An arginine on a helix stood out at this site, with both chains of the starting antibody gathered around it in the model. It belonged to the target, an ABM domain-containing protein from Actinomycetota, and the binder was an antibody Fv. All structures and binding outcomes here were computed, and none was measured.

Target sequence: MIIRVTDTAIDPEDLERCTRMLKDHITPALASLSGSRGIEIHVRVDESHGDLVEVAVVSRWDHRDAMELAVRSDEYTDAMAELRPLFQQAPIVRIFELVD

Starting design: VH: DVQLQESGPSLVKPSQTLSLTCSVTGDPSTFKPWSWIRKFPGNRLEYMGFVRKSGSAEYNPSLKSRISITRDTSKNQYYLDLNSVTTEDTATYYCANYELDYWGQGTLVTVSA VL: DIVLTQSPATLSVTPGNSVSLSCRASQSVDANVHWYQQKSHESPRLLIKYTKKLESGIPSRFSGSGSGTDFTLSINSVETEDFGMYFCQQDFYGPITFGGGTKLEIK

Computed backbone of the complex, before any changes:
Amino acid sequence: MIIRVTDTAIDPEDLERCTRMLKDHITPALASLSGSRGIEIHVRVDESHGDLVEVAVVSRWDHRDAMELAVRSDEYTDAMAELRPLFQQAPIVRIFELVD
Amino acid sequence: DVQLQESGPSLVKPSQTLSLTCSVTGDPSTFKPWSWIRKFPGNRLEYMGFVRKSGSAEYNPSLKSRISITRDTSKNQYYLDLNSVTTEDTATYYCANYELDYWGQGTLVTVSA
Amino acid sequence: DIVLTQSPATLSVTPGNSVSLSCRASQSVDANVHWYQQKSHESPRLLIKYTKKLESGIPSRFSGSGSGTDFTLSINSVETEDFGMYFCQQDFYGPITFGGGTKLEIK
Repeated sequence: MIIRVTDTAIDPEDLERCTRMLKDHITPALASLSGSRGIEIHVRVDESHGDLVEVAVVSRWDHRDAMELAVRSDEYTDAMAELRPLFQQAPIVRIFELVD
Repeated sequence: DVQLQESGPSLVKPSQTLSLTCSVTGDPSTFKPWSWIRKFPGNRLEYMGFVRKSGSAEYNPSLKSRISITRDTSKNQYYLDLNSVTTEDTATYYCANYELDYWGQGTLVTVSA
Repeated sequence: DIVLTQSPATLSVTPGNSVSLSCRASQSVDANVHWYQQKSHESPRLLIKYTKKLESGIPSRFSGSGSGTDFTLSINSVETEDFGMYFCQQDFYGPITFGGGTKLEIK
């Protein structure tokens, strides 16, 4: 099980728009491919970036190849291009292997 | 439309601090992260760092001991301080937004004895 | 740091012909490669973001492709205003890095 976490910070006034765009475009783009095992959107609730809000997308995959196909797709990259103006920092991507 | 203008000295002596200002005009919703980038002779570009709306900054590790990027929200200005400069710091300095789609005109800074 | 290697360093072309510029990353950066043009005495101009997404106002003769470590900027039927420097940039891993550039010049 491969876990991909993409994390960024956004202006609080953009939070509702950001999470809506993630739900409407990112979640379907990642969920539609074989090997996708769940997508969650996280909003950080403890103190982190002063006036900014951290948002993360966590996705789960059977294999690294399925994840790579998804994040290179037109659907994902179109959505990321539209979201980019809302980001207040470059997204941080971390890839984990689940240890049972 | 957003406009960016770099200003500061064009000549700095070795061991001194290079200090530049980026003045931003136009859309007041531009409280976004602002970056400093420099272009060396020979066309090599280096991303120096950025400052967030909150005032916190992140720096290129190669510069971390020498660099400070700050902002004054009341003036809509962003500042670069680079300490202990050498001739290797001679470059054209740009400010830009985080997305790097709005760039200032650039200012050439020469470090020479 | 992610190293972006651009090739060729210089590309000479007759206007009307097509060209491809290469950008190779030292490790995978997914689709997080952006392309800039810089003409003499001008600031860099964003052409393409996320490998292939053309910025507003950029002519359709520009296109991008690639993924992972290998990326290409293509210019179909080069025009005289296209001559200048071209840089790739990644923002997948910090710090943000740029390629060394390709100079596009008239043959």

Numbering runs sequentially along each chain and follows no antibody scheme. Binder residues are marked heavy or light; unmarked residues are the target's, such as that arginine, Arg84. Each variant was built on the reference, the best design so far, and compared with it.

## Variant 1: heavy 33

Heavy Pro33Lys replaced a CDR-H1 proline that rested against Gln88 in a target loop. I'd call it a loser for predicted binding. The model could not place the variant reliably, so no new contacts could be read. Proline restricts the backbone, and a flexible lysine may have unsettled the antibody loop.

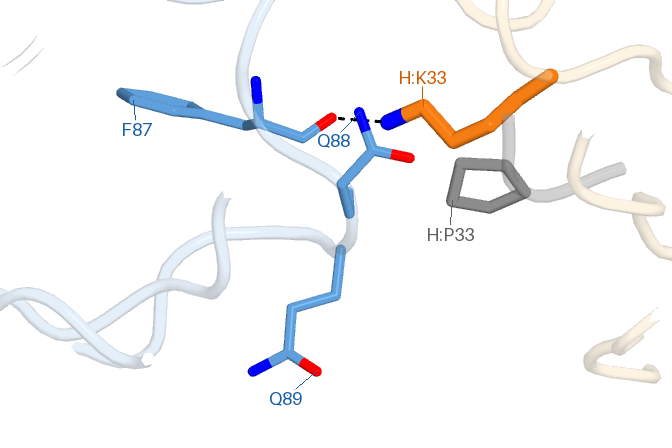
Heavy Pro33Lys beside Phe87, Gln88 and Gln89, with the old side chain gray, the new one orange and target residues blue. In every panel, a dashed line is a polar contact in that particular model; a bond that most other predictions lack is treated as absent in the text.

## Variant 2: light 52

Light Lys52Tyr changed a CDR-L2 lysine that formed a salt bridge with helical Asp74. Placed in the reference, it shifted predicted binding unfavorably. No dependable pose emerged. Tyrosine can donate a hydrogen bond but has no positive charge, so it was probably a poor substitute opposite an aspartate.

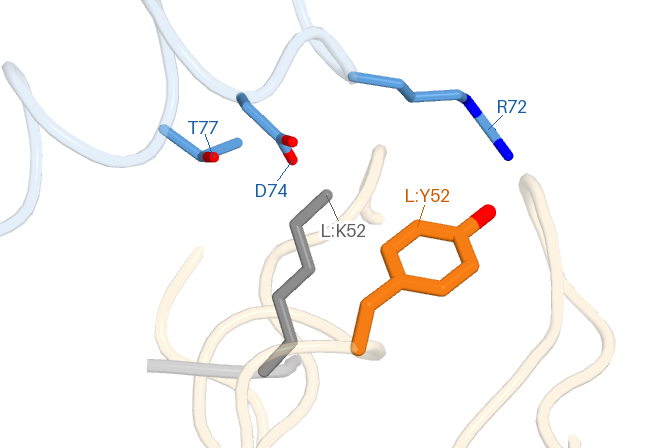
Light Lys52Tyr near Arg72, Asp74 and Thr77.

## Variant 3: heavy 53

Heavy Lys53Gly removed a CDR-H2 side chain that lay against Asp11 and Leu52 and formed a salt bridge with the aspartate. At a glance, it seemed to hurt predicted binding. The docking was uncertain. Lysine offers both a charged tip and a hydrocarbon stem, and losing the two together was a plausible cause.

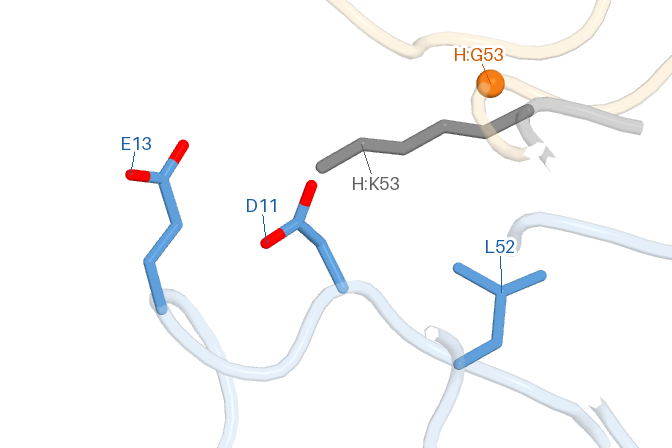
Heavy Lys53Gly near Asp11, Glu13 and Leu52.

## Variant 4: heavy 53

Heavy Lys53Asp reversed the charge of the same partner of Asp11 and Leu52. I'd count it a loss for computed binding. Again the model settled on no clear arrangement. An aspartate might repel Asp11, but since glycine also fared worse, the absence of lysine may have been explanation enough.

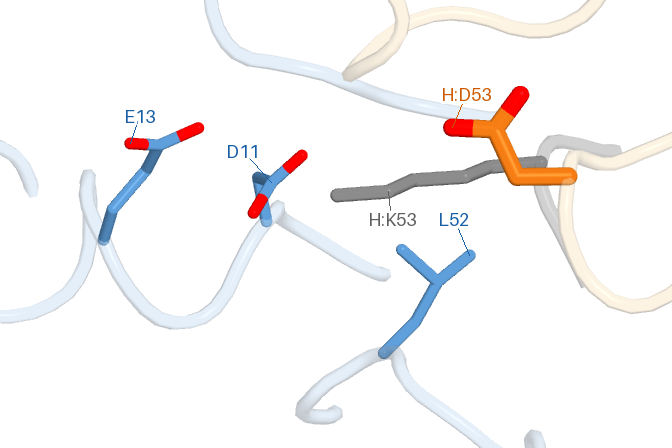
Heavy Lys53Asp laid onto the reference pose, near Asp11, Glu13 and Leu52.

## Variant 5: heavy 52 and 98, light 50

This variant combined heavy Arg52Lys, heavy Tyr98Gly and light Tyr50Ile. The arginine had touched Leu52 and hydrogen-bonded to Gln89. The heavy tyrosine, in CDR-H3, had covered Phe87, Gln89 and Ala90, bonding to the backbone of the latter two, while the light tyrosine, in CDR-L2, had met Met80, Ala81 and Arg84.

Together, the mutations moved predicted binding in the wrong direction. The complex could not be modelled with confidence. Much contact surface was probably lost, though no single mutation could be blamed.

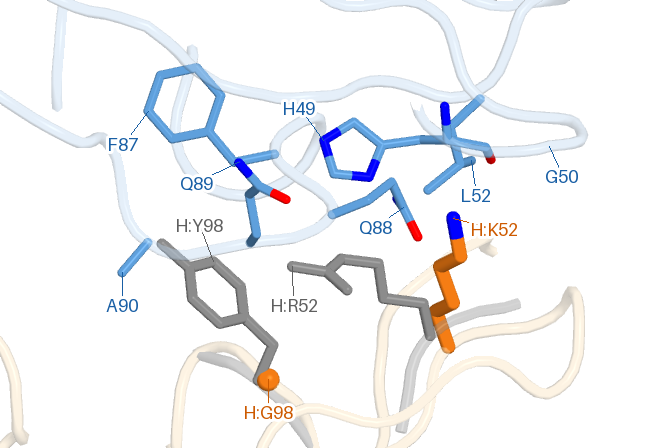
Heavy Arg52Lys and Tyr98Gly laid onto the reference pose, near Leu52, Phe87, Gln88, Gln89 and Ala90.

## Variant 6: light 28

Light Ser28Ala took the hydroxyl from a CDR-L1 serine that only grazed Arg72. On a quick reading, it appeared to weaken predicted binding. The resulting pose was unreliable, and so faint an original contact did not explain the outcome.

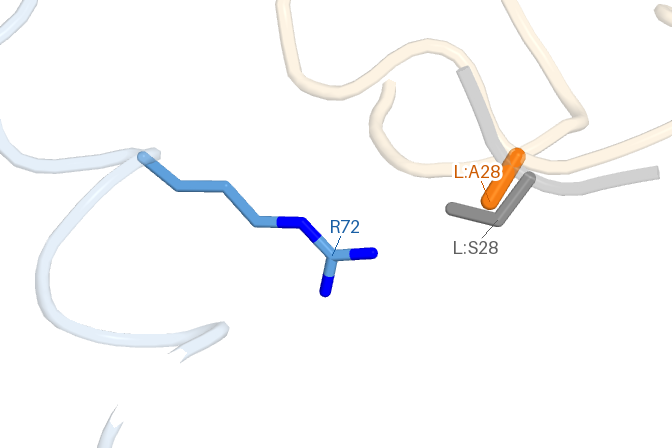
Light Ser28Ala near Arg72.

## Variant 7: heavy 31

Heavy Phe31Val shrank a CDR-H1 residue that only brushed Asp11 and Gln88. I'd call this a setback for predicted binding. No trustworthy complex was obtained, and the contacts offered little explanation. The ring may have supported the antibody's own loop.

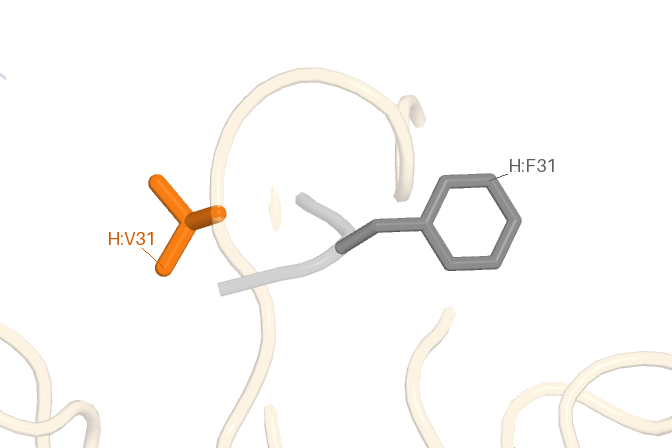
Heavy Phe31Val laid onto the reference pose, with no target residue close enough to draw.

## Variant 8: heavy 52 and 98, light 31

Heavy Arg52Phe, heavy Tyr98Val and light Ala31Leu came together. The arginine had engaged Leu52 and Gln89, the tyrosine had met Phe87, Gln89 and Ala90, and the CDR-L1 alanine had scarcely reached Thr77. Introduced into the reference, the set lowered predicted binding. Its placement remained unresolved. Neither new heavy-chain side chain could form hydrogen bonds, a possible cause that the combination did not isolate.

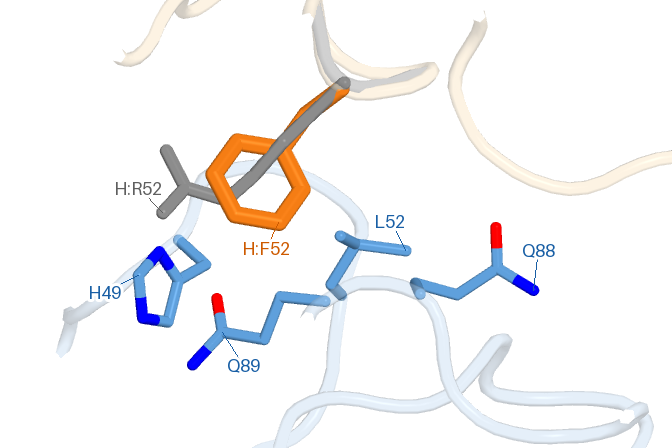
Heavy Arg52Phe laid onto the reference pose, near His49, Leu52, Gln88 and Gln89.

## Variant 9: heavy 98, light 30 and 50

This variant joined heavy Tyr98Trp, light Asp30Glu and light Tyr50Phe. The heavy tyrosine had lain along Phe87, Gln89 and Ala90. The CDR-L1 aspartate had formed a salt bridge with Arg4 and touched Val71, and the light tyrosine had met Met80, Ala81 and Arg84. At a glance, the set seemed to help predicted binding, and all three mutations entered the reference.

Heavy Trp98 kept the packing, extended it to Arg84, and hydrogen-bonded to the backbone of Phe87 instead of Gln89 and Ala90. Light Glu30 and light Phe50 retained their predecessors' partners. The broader indole ring may have helped, but this variant could not apportion credit.

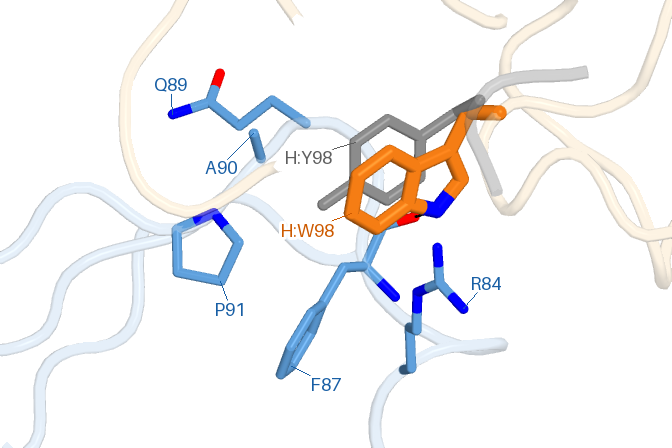
Heavy Tyr98Trp among Arg84, Phe87, Gln89, Ala90 and Pro91.

## Variant 10: heavy 33

Heavy Pro33Lys was tried in the updated reference, where the proline still leaned on Gln88. I'd call it a loser for modelled binding.

The lysine kept that contact and hydrogen-bonded to the backbone of Pro85 and Phe87, while light Ser67 gained a bond to Arg72. However, heavy Phe50 lost its packing on Gln89, heavy Arg52 its bond to Gln89, and heavy Lys53 its salt bridge with Asp11. The gains apparently came at the expense of CDR-H2.

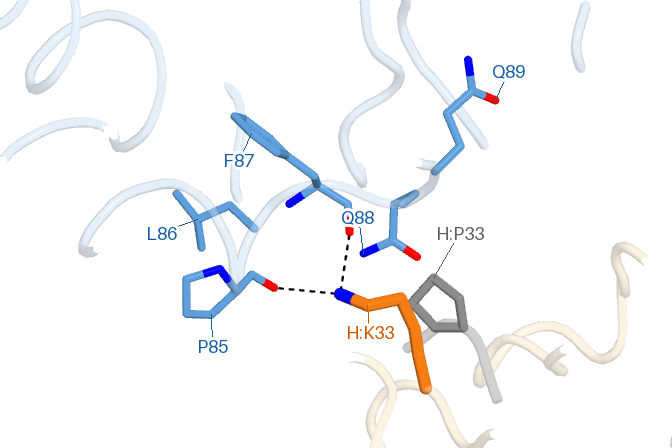
Heavy Pro33Lys beside Pro85, Phe87, Gln88 and Gln89.

## Variant 11: light 50

Light Phe50Leu replaced the ring lying against Met80, Ala81 and Arg84. Placed in the reference, it shifted predicted binding strongly for the better and was carried forward.

Leucine touched the same residues, while heavy Glu99 in CDR-H3 traded a backbone hydrogen bond to Arg84 for a salt bridge with it. A smaller hydrophobic side chain may have fitted this helix face better and allowed the charges to meet. The earlier isoleucine had come with other mutations, so it was no separate test of this idea.

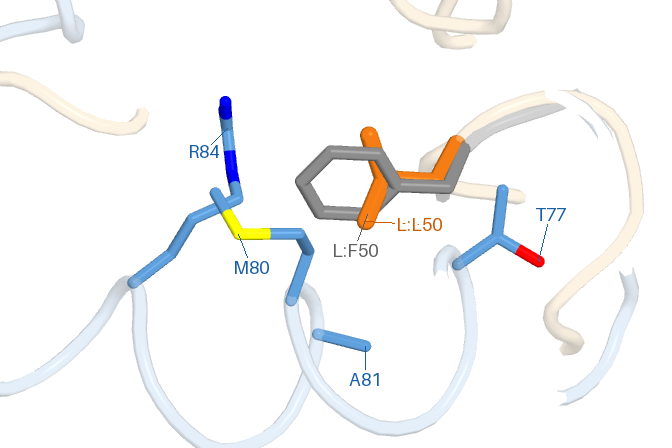
Light Phe50Leu against Thr77, Met80, Ala81 and Arg84.

## Variant 12: light 30

Light Glu30Asp restored the original residue where glutamate paired with Arg4 and touched Val71. On a quick reading, it seemed to hurt predicted binding badly. The model no longer found a convincing pose. The charge was unchanged, so reach probably mattered: aspartate had bridged to Arg4 in the starting design, but the longer glutamate apparently suited this reference much better.

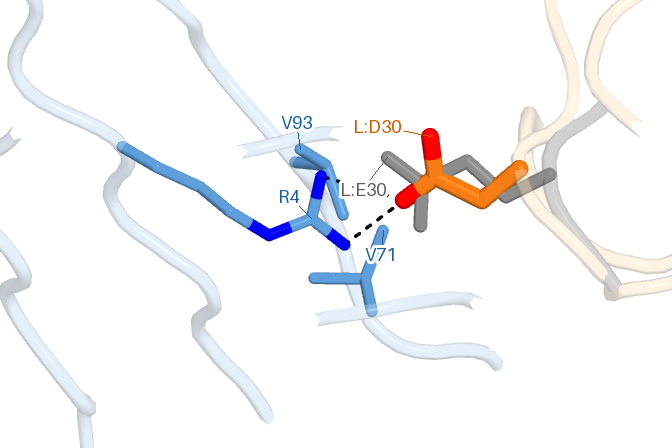
Light Glu30Asp near Arg4, Val71 and Val93.

## Variant 13: heavy 98, light 49 and 92

Heavy Trp98Asn was combined with light Lys49Thr and light Phe92Trp. The tryptophan had spanned Arg84, Phe87, Gln89 and Ala90, the framework lysine had just skimmed Ala81, and the CDR-L3 phenylalanine had rested on Val93. I'd call the set a major loss for predicted binding. Its pose was too uncertain to interpret. Removing the broad indole was one suspect, but either light-chain mutation could have contributed.

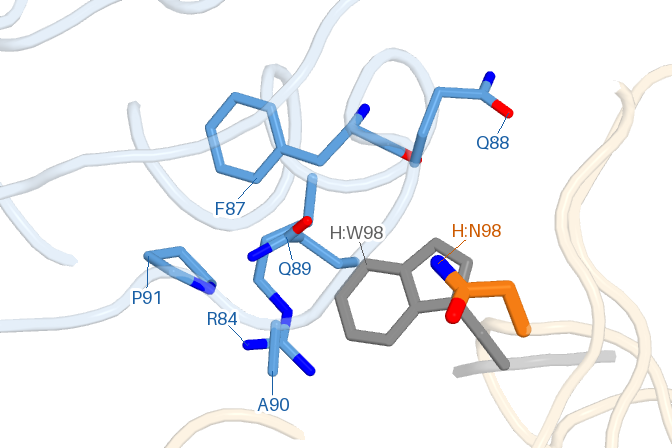
Heavy Trp98Asn laid onto the reference pose, near Arg84, Phe87, Gln89 and Ala90.

## Variant 14: heavy 98

Heavy Trp98Phe changed only the residue that covered Arg84, Phe87, Gln89 and Ala90 and bonded to the Phe87 backbone. In the reference, it shifted predicted binding sharply downward.

Phenylalanine reached just Gln89 and Ala90. Heavy Glu99 lost its salt bridge with Arg84, and CDR-H2 gave up packing on Leu52 and Asp11, although heavy Arg52 gained a bond to the Gln88 backbone. Aromatic character alone seemed insufficient: tryptophan's size and its ring NH probably both counted.

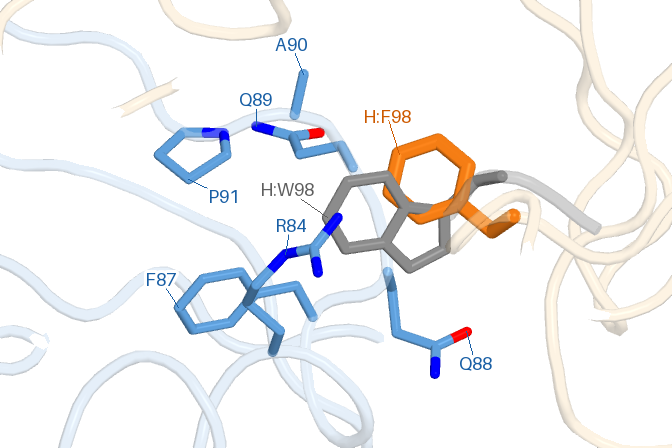
Heavy Trp98Phe among Arg84, Phe87, Gln89 and Ala90.

## Variant 15: light 30

Light Glu30Gly removed the side chain that engaged Arg4 and Val71. At a glance, it seemed to cost a great deal of predicted binding.

Glycine made only glancing contact with Val71 and Arg72, and the salt bridge was gone. Heavy Ser54 gained a bond to the His49 backbone and heavy Trp98 reached Pro91, without compensating. Together with the aspartate result, this suggested a need for both charge and length.

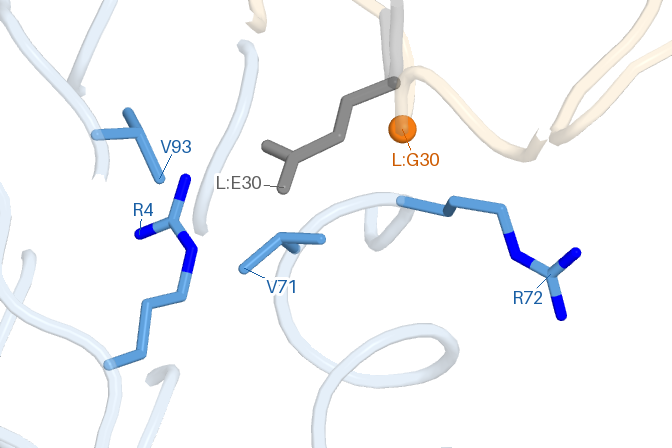
Light Glu30Gly near Arg4, Val71, Arg72 and Val93.

## Variant 16: heavy 52

Heavy Arg52Tyr replaced the CDR-H2 arginine that lay on Leu52 and hydrogen-bonded to Gln89. I'd call it a loser for predicted binding, by a wide margin.

Tyrosine bonded to Gln89 and packed against it, but no longer touched Leu52. Heavy Phe50 lost Gln89, while heavy Trp98 picked up Gln88. A rigid ring apparently could not span the two target loops as the long, flexible arginine had.

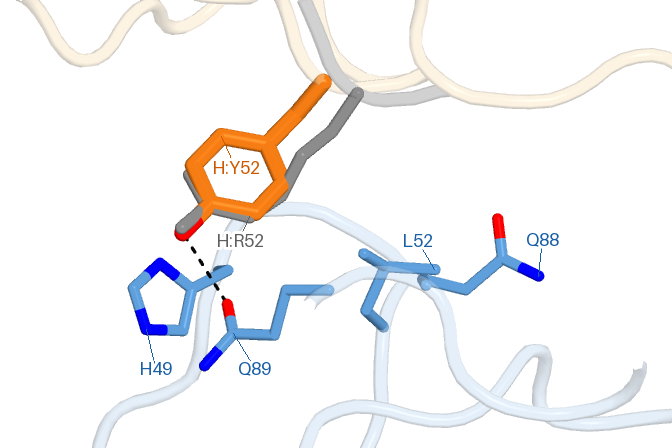
Heavy Arg52Tyr near His49, Leu52, Gln88 and Gln89.

## Variant 17: light 92

Light Phe92Leu altered the CDR-L3 residue resting on Val93, in a target strand. Placed in the reference, it shifted predicted binding favorably and was kept.

Leucine held on to Val93, and light Ser28 gained a hydrogen bond to Glu68. There were possible costs too: light Glu30 came close to the like-charged Glu68, and heavy Lys53 lost packing on Asp11 while keeping the salt bridge. The smaller side chain may have let the light chain settle more comfortably.

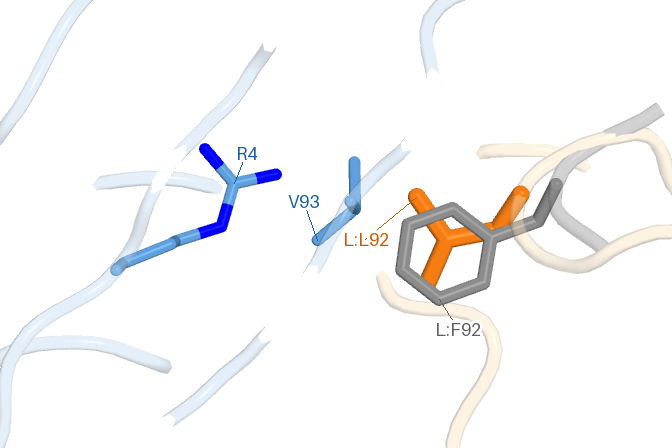
Light Phe92Leu near Arg4 and Val93.

## Variant 18: heavy 33

Heavy Pro33Lys was tested in this reference, with the proline still against Gln88. On a quick reading, it appeared to damage predicted binding severely.

Lysine again touched Gln88 and bonded to the backbone of Pro85 and Phe87. Heavy Trp98 lost its own bond to Phe87, heavy Lys53 lost its salt bridge with Asp11, and heavy Arg52 switched its bond from Gln89 to the Gln88 backbone. Lysine had now fared worse in three backgrounds, probably by disturbing its neighbors.

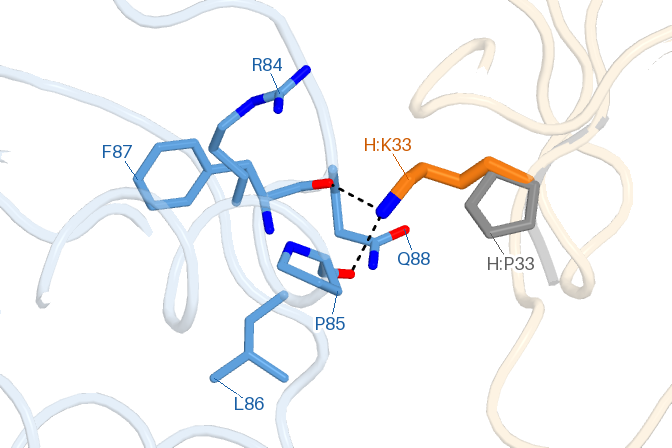
Heavy Pro33Lys with the old binder laid onto the new pose, near Arg84, Pro85, Phe87 and Gln88.

## What the predictions favored

The best design was variant 17, carrying heavy Tyr98Trp and light Asp30Glu, Tyr50Leu and Phe92Leu relative to the start. Its predicted binding was far better than the starting design's, and its interface was modelled with confidence.

Final design: VH: DVQLQESGPSLVKPSQTLSLTCSVTGDPSTFKPWSWIRKFPGNRLEYMGFVRKSGSAEYNPSLKSRISITRDTSKNQYYLDLNSVTTEDTATYYCANWELDYWGQGTLVTVSA VL: DIVLTQSPATLSVTPGNSVSLSCRASQSVEANVHWYQQKSHESPRLLIKLTKKLESGIPSRFSGSGSGTDFTLSINSVETEDFGMYFCQQDLYGPITFGGGTKLEIK

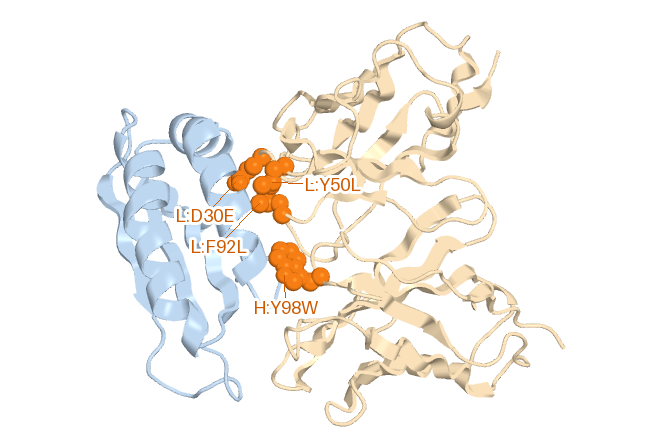
The whole final complex, with the target pale blue, the binder pale orange and side chains that differ from the start as orange spheres.

At the center, the predictions favored surrounding Arg84 with both hydrophobic packing and negative charge. Heavy Trp98 linked it to the Phe87 to Ala90 loop and donated a backbone hydrogen bond, while heavy Glu99 and light Asp91, neither of them varied, supplied salt bridges. Leucine was preferred to phenylalanine both at light 50, against Met80 and Ala81, and at light 92, against Val93.

Around the edge, the predictions favored long charged side chains: glutamate at light 30 for Arg4, lysine at light 52 for Asp74, lysine at heavy 53 for Asp11, and arginine at heavy 52 for Leu52 and Gln89. They argued against shortening or neutralizing these residues, reducing heavy Trp98 to phenylalanine, or replacing heavy Pro33 with lysine, whose new hydrogen bonds came with the loss of established contacts nearby.